# Antibody variants against an EthD domain-containing protein

The target, an EthD domain-containing protein from bacteria: MIKVFGYLKRKPGLSAQEFADYYESNHVPLVLSKAFTPTVYKRNYLQRGDAFNVEGDEIGFDCMTELVFADRDELLAWLSSLGGDEIARDEENFIDRAATRAYVVDERTTAG

The starting antibody Fv, numbered sequentially along each chain: VH: EVTLKESGPALVKPTQTLTLTCTFSGFHNLKIMRALGWIRQPPGKALEWLANIDYKDNKHYNPSLKNRLTISKDTSKNQVVLTMTNMDPVDTATYYCARVIPNLLTVWGQGTMVTVSS VL: DIQMTQSPSSLSASVGDRVTITCLASEDIDKYLAWYQQKPGKAPKLLIYAASGLRSGVPSRFSGSGSGTDYTLTISSLQPEDFATYYCQQLYSPVITFGGGTKVEIK

Predicted structure:
């Protein structure tokens, strides 16, 4: 299993609500029309102002997209299915692509 | 890591049916693999795709060879099987098995050489 | 079927040369293109996906580019271990087709 986190910054001029609505209603369906569904495909939207948040510094993202694949070849094939211009154009409608980051992680879990 | 191994006869006579088996390991079933396919390469010549089969039993065949090819799976043995009828000396080639996701060939077996001659 | 026309069919170059291989699709494949390297007696290996994405472990001297129908593989500084045949493959259609291959010979 391989886990990836994408950190997406919303396009300047969008509200958090407009960003989330576009991602869920437009972008997710487009992605799934081009590519297979990963083992996990979750969008985790930052709930700004929550009492449990530590928000002293500028936060460089608005959504943490969580992805899990069976192995690295599956991730590579998923990215290949999303390499066309239509996906890139759709991203320009709601995210700041230059500010977006993605990372492969080494997940460690405490049982219980 | 995923590994693929082709097996079958090294020599086939003209008009006979070729049966090739691809055995995969590193995953327990084809569902995790997504799909497997067959590609051949005549000596000194280009690659030619033959057929794919996915874990849902969806199949695609090279249209120029469709009437000669059958692909199937045996999930209990982690195997995919290709048969090719009416073999001819021009079918002499190295036959490769590959992992396919959806059309990207991410892992290749070592290949098995099949010679068709009298 | 989508026909893939690859050129040149062979080339000779010196170590350190910049090498460019071209792949033309018979229709727009929207960057759904892969490049494979095959050394003599070995199975092909995937180098590039989605026209320009490098597979992990592929040296940075390899790069891919293109859009629409026209695609290129570039080796920025040819090394002795790059002696191989290179194939393009379209990923757009479930009817998989390859280019005819380009044999790269090192002088």
């Amino acid at each position: 299993m391989i886990k990836v986190f994408g950190y997406l910054k919303r396009k300047p001029g969008l509200s958090a609500q407009e960003f989330a609505d576009y991602y869920e209603s437009n972008h997710v369906p487009l992605v799934l029309s081009k590519a297979f569904t990963p083992t996990v495909y979750k969008r985790n939207y930052l709930q700004r102002g929550d009492a449990f948040n530590v928000e002293g510094d500028e936060i460089g993202f608005d959504c943490m997209t969580e992805l899990v694949f069976a192995d690295r070849d599956e991730l590579l094939a998923w990215l290949s299915s999303l390499g066309g211009d239509e996906i890139a154009r759709d991203e320009e409608n709601f995210i700041d692509r230059a500010a977006t980051r993605a990372y492969v992680v080494d997940e460690r879990t405490t049982a219980g | 890591e995923v590994t693929l191994k082709e097996s079958g006869p090294a020599l086939v006579k003209p008009t006979q049916t070729l049966t090739l088996t691809c055995t995969f390991s590193g995953f327990h079933n084809l569902k995790i693999m997504r799909a497997l396919g067959w590609i051949r390469q005549p000596p000194g010549k280009a690659l030619e795709w033959l057929a794919n089969i996915d874990y849902k039993d969806n199949k695609h065949y090279n249209p120029s060879l469709k009437n000669r090819l059958t692909i199937s799976k045996d999930t209990s043995k982690n195997q995919v099987v290709l048969t090719m009828t009416n073999m001819d000396p021009v079918d002499t080639a190295t036959y490769y098995c590959a992992r396919v996701i959806p059309n990207l060939l991410t892992v290749w077996g070592q290949g098995t050489m099949v010679t068709v001659s009298s | 079927d989508i026909q893939m026309t690859q050129s040149p069919s062979s080339l000779s170059a010196s170590v350190g040369d910049r090498v460019t291989i071209t792949c033309l699709a018979s229709e727009d494949i929207d960057k759904y293109l892969a490049w494979y390297q095959q050394k003599p007696g070995k199975a092909p290996k995937l180098l590039i996906y989605a026209a320009s994405g490098l597979r992990s472990g592929v040296p940075s001297r390899f790069s891919g580019s293109g859009s629409g129908t026209d695609y290129t593989l570039t080796i920025s500084s040819l090394q002795p271990e790059d002696f191989a045949t290179y194939y393009c493959q379209q990923l757009y259609s479930p009817v998989i087709t390859f280019g005819g291959g380009t044999k790269v010979e090192i002088k």

All structures and binding effects described here are predicted by computation, and none is measured in a laboratory.

## Around target Leu76 and Ser80

What happens with heavy Ile101 to Met, light Tyr49 to Ala and light Leu91 to Asn? Predicted binding is weaker, so the starting design remains the parent sequence, the one each variant is built on and compared with. Heavy Ile101 in CDR-H3 rests against target Phe36, Glu74 and Ala77. Light Tyr49, a framework residue, covers target Leu76, Leu79 and Ser80, while light Leu91 only grazes Ser80. The variant has no reliable bound model, but alanine would probably leave that helical patch uncovered.

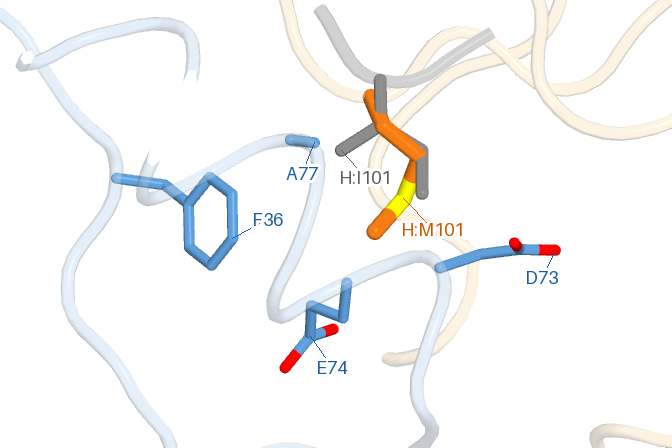
Heavy Ile101 to Met, with the old side chain in gray, the new one in orange and target Phe36, Asp73, Glu74 and Ala77 in blue. The close-ups each come from a single predicted structure, whose polar contacts are dashed; the discussion ignores those that don't recur across predictions.

How do heavy Leu104 to Asp, light Ala50 to Gln and light Arg55 to Lys fare? They are predicted to impair binding severely. In the parent sequence, heavy Leu104 lies against target Leu76 and Ala77, light Ala50 meets target Ser80, and light Arg55 touches target Leu76 and forms a salt bridge with Asp73. The new contacts are uncertain, though a charge on a nonpolar patch and crowding by glutamine are both plausible costs.

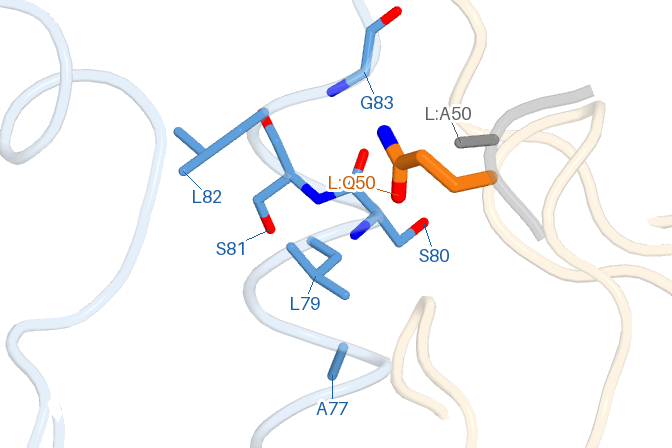
Light Ala50 to Gln, overlaid on the parent sequence's pose near target Leu79, Ser80 and Ser81.

What follows from heavy Arg34 to Ile, light Tyr32 to Asn and light Tyr49 to His? Predicted binding is much weaker. Heavy Arg34 in CDR-H1 pairs with target Glu74 and leans on Phe36, while light Tyr32 in CDR-L1 hydrogen-bonds to the backbone of target Ser81. The variant cannot be placed with confidence, but isoleucine cannot form a salt bridge, and both tyrosine replacements offer less surface.

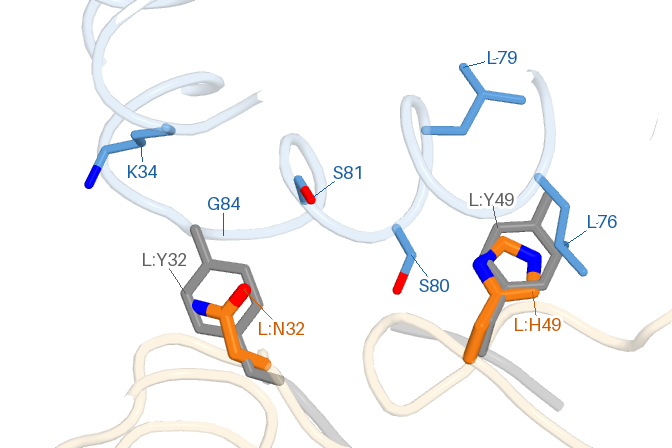
Light Tyr49 to His and Tyr32 to Asn, near target Leu76, Leu79, Ser80 and Ser81.

What about heavy Phe27 to Tyr, heavy Arg99 to Lys and light Tyr49 to Asn? This variant is predicted to bind far more weakly. In the parent sequence, heavy Phe27 touches target Asp71, and heavy Arg99 forms salt bridges with target Asp71 and Asp73. No dependable structure emerges. Lysine may span those acids less well than arginine's broad guanidinium group, and asparagine may cover the target's leucines poorly.

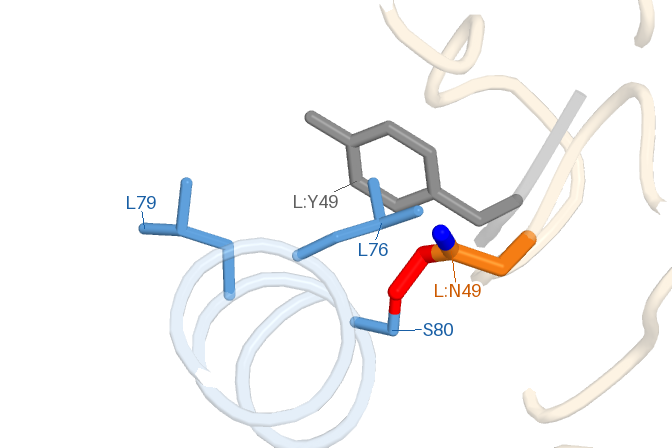
Light Tyr49 to Asn, with target Leu76, Leu79 and Ser80.

Does the picture change with heavy Phe27 to Tyr, light Lys31 to Tyr and light Tyr49 to Leu? Predicted binding is again much weaker, and the bound arrangement is unresolved. Replacing light Lys31 removes the charge that pairs with target Asp85. Leucine keeps light position 49 hydrophobic but lacks the flat ring. Either could contribute, as could the hydroxyl added at heavy position 27.

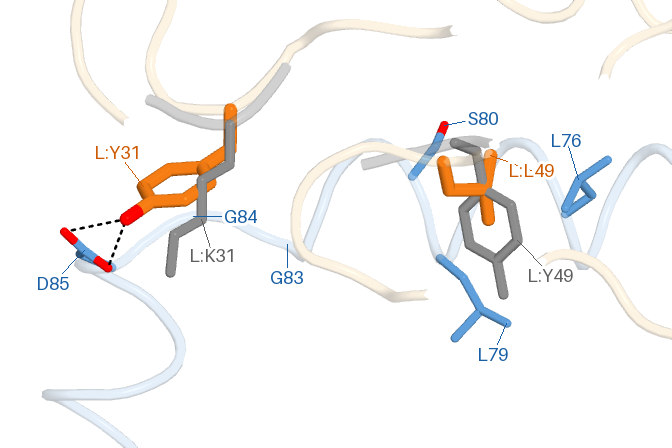
Light Tyr49 to Leu and Lys31 to Tyr, near target Leu76, Leu79, Ser80 and Asp85.

## The acidic patch and its neighbors

What comes of heavy Phe27 to Asp, heavy Ile32 to Ser and light Arg55 to His? Predicted binding is stronger, and this variant becomes the parent sequence. Light His55 in CDR-L2 stays against target Leu76 but gives up the salt bridge to Asp73. Heavy Ser32, like the isoleucine before it, only brushes target Ala70 and Glu74.

Heavy Asp27 makes no lasting contact, but neighboring heavy His28 now touches and hydrogen-bonds to target Asp71, and heavy Arg34 adds packing against target Glu74. These adjustments in CDR-H1 may outweigh the lost salt bridge, although no single mutation can take the credit.

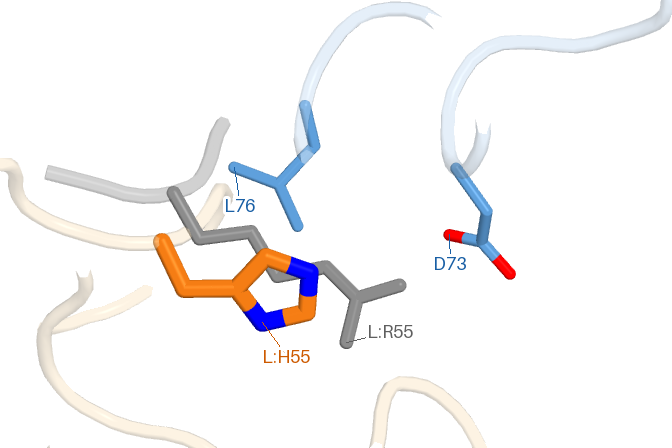
Light Arg55 to His, with target Asp73 and Leu76.

How does this parent sequence respond to heavy Arg34 to Lys, heavy Arg99 to Lys and light Ala50 to His? The mutations are predicted to impair binding greatly, and they yield no trustworthy complex. Both lysines keep a positive charge, but may not reproduce the arginines' geometry at target Asp71, Asp73 and Glu74. Histidine may also be too large where light Ala50 meets target Ser80.

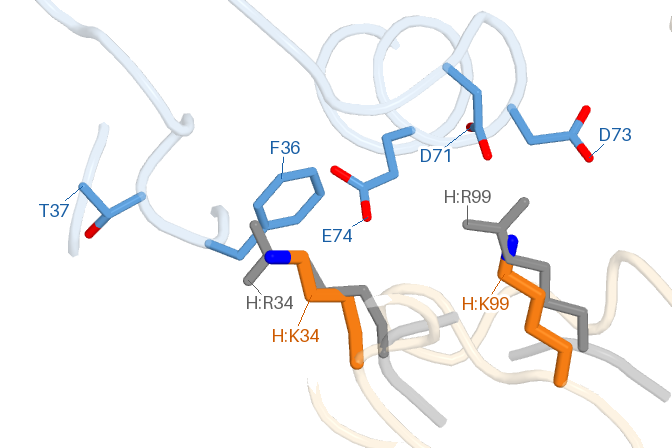
Heavy Arg34 to Lys and Arg99 to Lys, near target Phe36, Asp71, Asp73 and Glu74.

What do light Tyr32 to Ile and light Tyr49 to Arg do? They make predicted binding far weaker. Light Tyr32 lies against target Ser81 and Gly84, and isoleucine has no hydroxyl to offer the Ser81 backbone. Arginine would bring a charge beside target Leu76 and Leu79. Both explanations are inferences, since the variant's placement is uncertain.

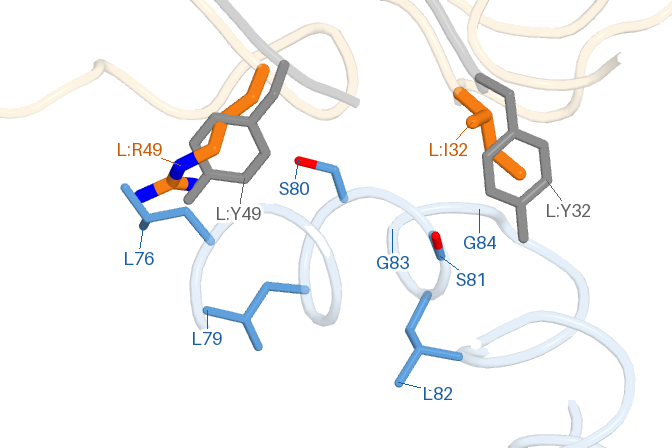
Light Tyr32 to Ile and Tyr49 to Arg, near target Leu76, Leu79, Ser81 and Gly84.

Where do heavy Arg34 to Ile, heavy Val107 to Asn and light Lys31 to Phe lead? Binding is predicted to be much weaker. There is no reliable model of the new contacts, but nonpolar residues replace the salt-bridge partners of target Glu74 and Asp85. That seems a likelier cause than the change at heavy Val107, which only skims target Asp73.

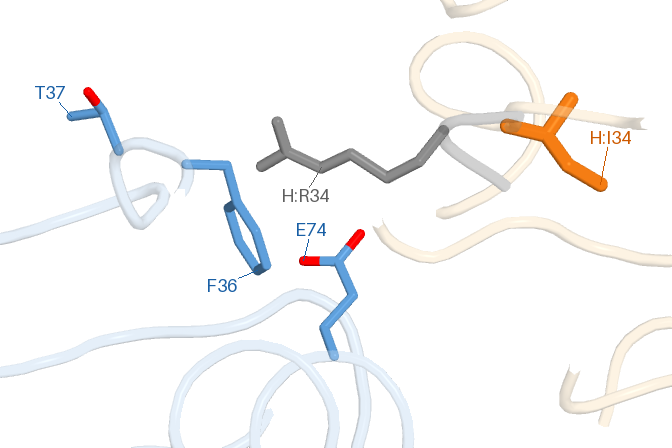
Heavy Arg34 to Ile, with target Phe36, Thr37 and Glu74.

What is the effect of heavy Arg34 to Trp with light His55 to Ile? The pair is predicted to impair binding. Heavy Trp34 still rests on target Phe36, now joined by heavy Pro102, and light Ile55 keeps the contact with target Leu76. The packing and salt bridge between heavy position 34 and target Glu74 disappear, suggesting that extra nonpolar contact does not make up for them.

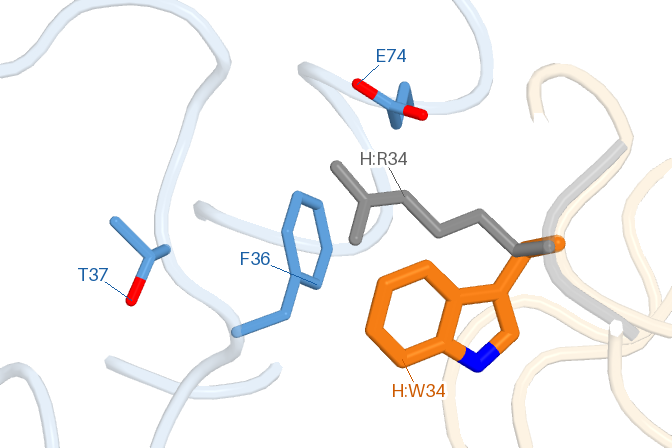
Heavy Arg34 to Trp, with target Phe36, Thr37 and Glu74.

## Along the target's helical face

How do heavy Val107 to Ile and light Tyr49 to His compare with the parent sequence? Predicted binding is weaker. The larger heavy Ile107 now sits against target Asp73. Light His49 retains target Leu76 and Ser80 but no longer reaches Leu79, so the smaller ring may cost more than the isoleucine adds.

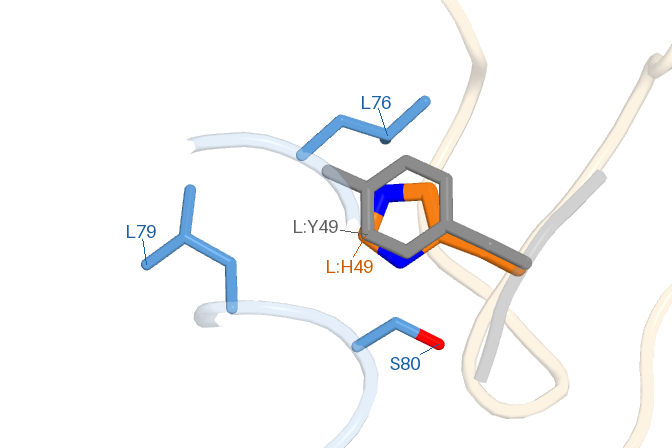
Light Tyr49 to His, with target Leu76, Leu79 and Ser80.

What if heavy His28 to Pro, light Tyr32 to Phe and light His55 to Arg come together? Predicted binding is far weaker, with no well-defined bound structure. Proline lacks histidine's means of hydrogen-bonding to target Asp71 and may reshape the loop. Phenylalanine keeps the ring near target Ser81 but loses the hydroxyl. Arginine restores the starting residue beside target Leu76, and its share of the effect cannot be separated.

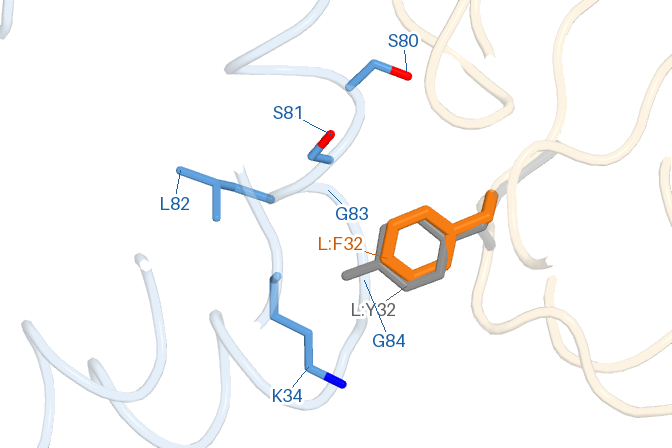
Light Tyr32 to Phe, near target Lys34, Ser81 and Gly84.

And heavy Ile101 to Val with light His55 to Leu? These mutations are predicted to impair binding. In the parent sequence, heavy Ile101 fits among target Phe36, Asp73, Glu74 and Ala77, a space that the shorter valine may underfill. Leucine seems chemically suited to target Leu76, but the variant's contacts are too uncertain to settle the cause.

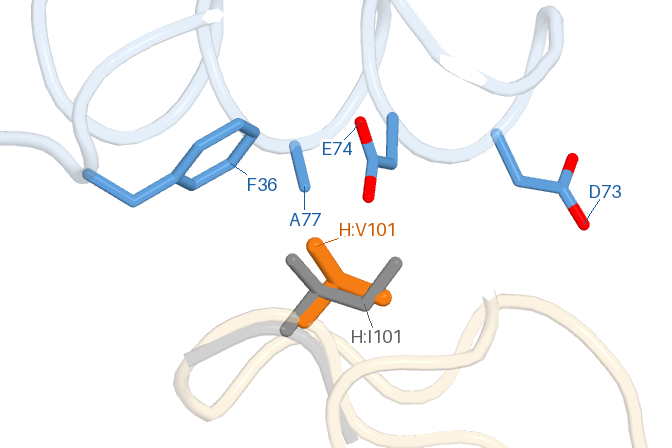
Heavy Ile101 to Val, with target Phe36, Asp73, Glu74 and Ala77.

What results from heavy Leu104 to Trp, light Asp30 to Gln and light Tyr49 to Thr? Predicted binding is much weaker. Light Asp30 touches target Gly84 and hydrogen-bonds to the backbone of target Asp85, close to that residue's negative charge. Glutamine could ease the repulsion, but tryptophan may crowd target Leu76 and Ala77, and threonine has little of tyrosine's reach. No dependable model distinguishes these effects.

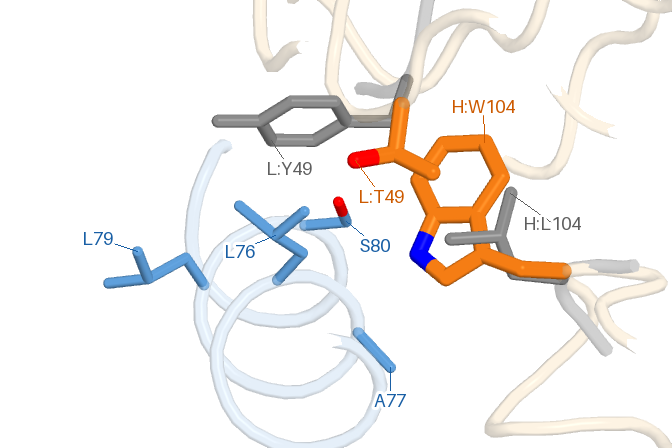
Heavy Leu104 to Trp and light Tyr49 to Thr, with target Leu76, Ala77, Leu79 and Ser80.

## Around target Lys34 and Phe36

What happens with heavy Asp27 to Phe and heavy Pro102 to Asn? Predicted binding is much stronger, and both mutations enter the parent sequence. Where proline only grazes target Ser81, heavy Asn102 in CDR-H3 hydrogen-bonds to Ser81 and to the backbone of target Lys34. Its amide can both donate and accept hydrogen bonds, which suits this polar spot. Light Asp30 also gains a hydrogen bond to the backbone of target Glu86.

The restored heavy Phe27 makes only glancing contact with target Asp71, and heavy His28 loses its hold there. The contacts thus point toward the asparagine, though neither mutation is tested alone.

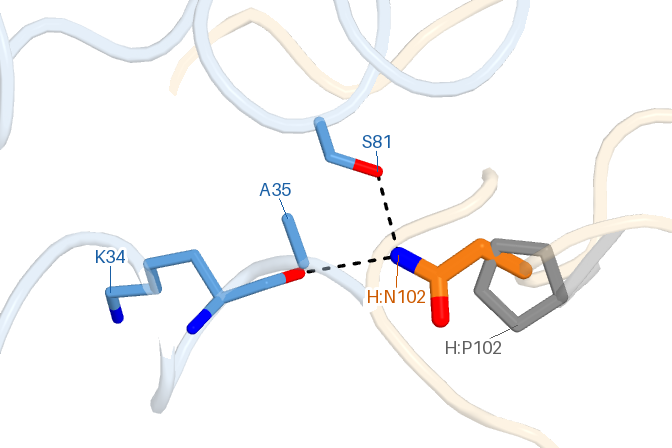
Heavy Pro102 to Asn, with target Lys34, Ala35 and Ser81.

How do heavy Arg34 to His, heavy Leu104 to Val and light Tyr49 to Leu play out? They are predicted to impair binding sharply. Heavy His34 keeps contact with target Phe36 and Glu74, but a hydrogen bond replaces the salt bridge. Heavy Val104 loses target Leu76 and scarcely reaches Ala77 and Ser80, while light Leu49 loses target Leu79.

Hydrogen bonds from heavy Thr106 to target Asp73 and from light Asp30 to the target Glu86 backbone also vanish. Less repulsion near Glu86 and new packing, by light Ala51 on target Gly83 and light Leu54 on target Leu79, apparently fail to compensate.

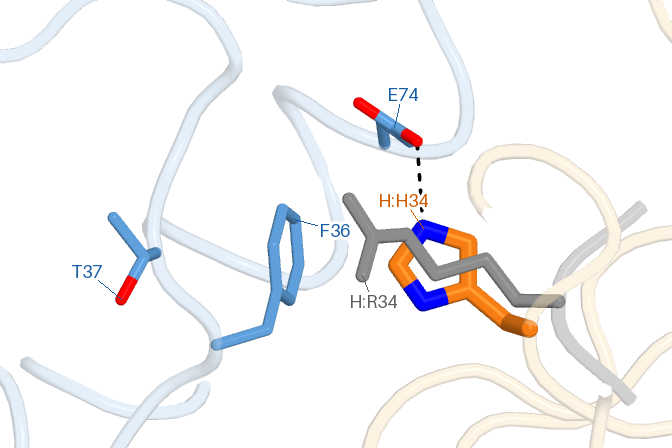
Heavy Arg34 to His, with target Phe36, Thr37 and Glu74.

## The whole interface

The best design overall carries heavy Ile32 to Ser, heavy Pro102 to Asn and light Arg55 to His, with heavy position 27 back at phenylalanine. Its predicted binding is much stronger than the starting design's, and its interface is modelled with moderate confidence.

Its sequence: VH: EVTLKESGPALVKPTQTLTLTCTFSGFHNLKSMRALGWIRQPPGKALEWLANIDYKDNKHYNPSLKNRLTISKDTSKNQVVLTMTNMDPVDTATYYCARVINNLLTVWGQGTMVTVSS VL: DIQMTQSPSSLSASVGDRVTITCLASEDIDKYLAWYQQKPGKAPKLLIYAASGLHSGVPSRFSGSGSGTDYTLTISSLQPEDFATYYCQQLYSPVITFGGGTKVEIK

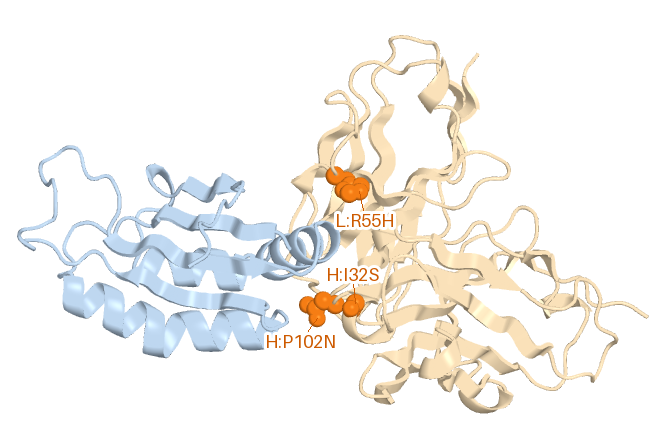
The final complex, with the target in pale blue, the antibody in pale orange and side chains that differ from the start as orange spheres.

The predictions favor positive partners for the target's acids: heavy Arg34 for Glu74, heavy Arg99 for Asp71 and Asp73, and light Lys31 for Asp85. Over target Phe36 and the helix from Leu76 to Ser80, they favor closely fitted hydrophobic side chains at heavy Ile101 and Leu104, a long aromatic one at light Tyr49 and a small one at light Ala50. Light Leu46 and His55 complete the cover of target Leu76.

They also favor hydrogen-bonding groups at heavy Asn102 for target Lys34 and Ser81, heavy Thr106 for target Asp73, light Tyr32 for the target Ser81 backbone, and light Asp30 for the backbone of target Asp85 and Glu86.

Because every variant combines mutations, advice on single positions is an inference. With that limit, the predictions argue against replacing heavy Arg34 or Arg99, even with lysine, or removing the charge of light Lys31. They likewise disfavor swapping light Tyr32 or Tyr49, enlarging light Ala50, and changing the shape or polarity of heavy Ile101 and Leu104.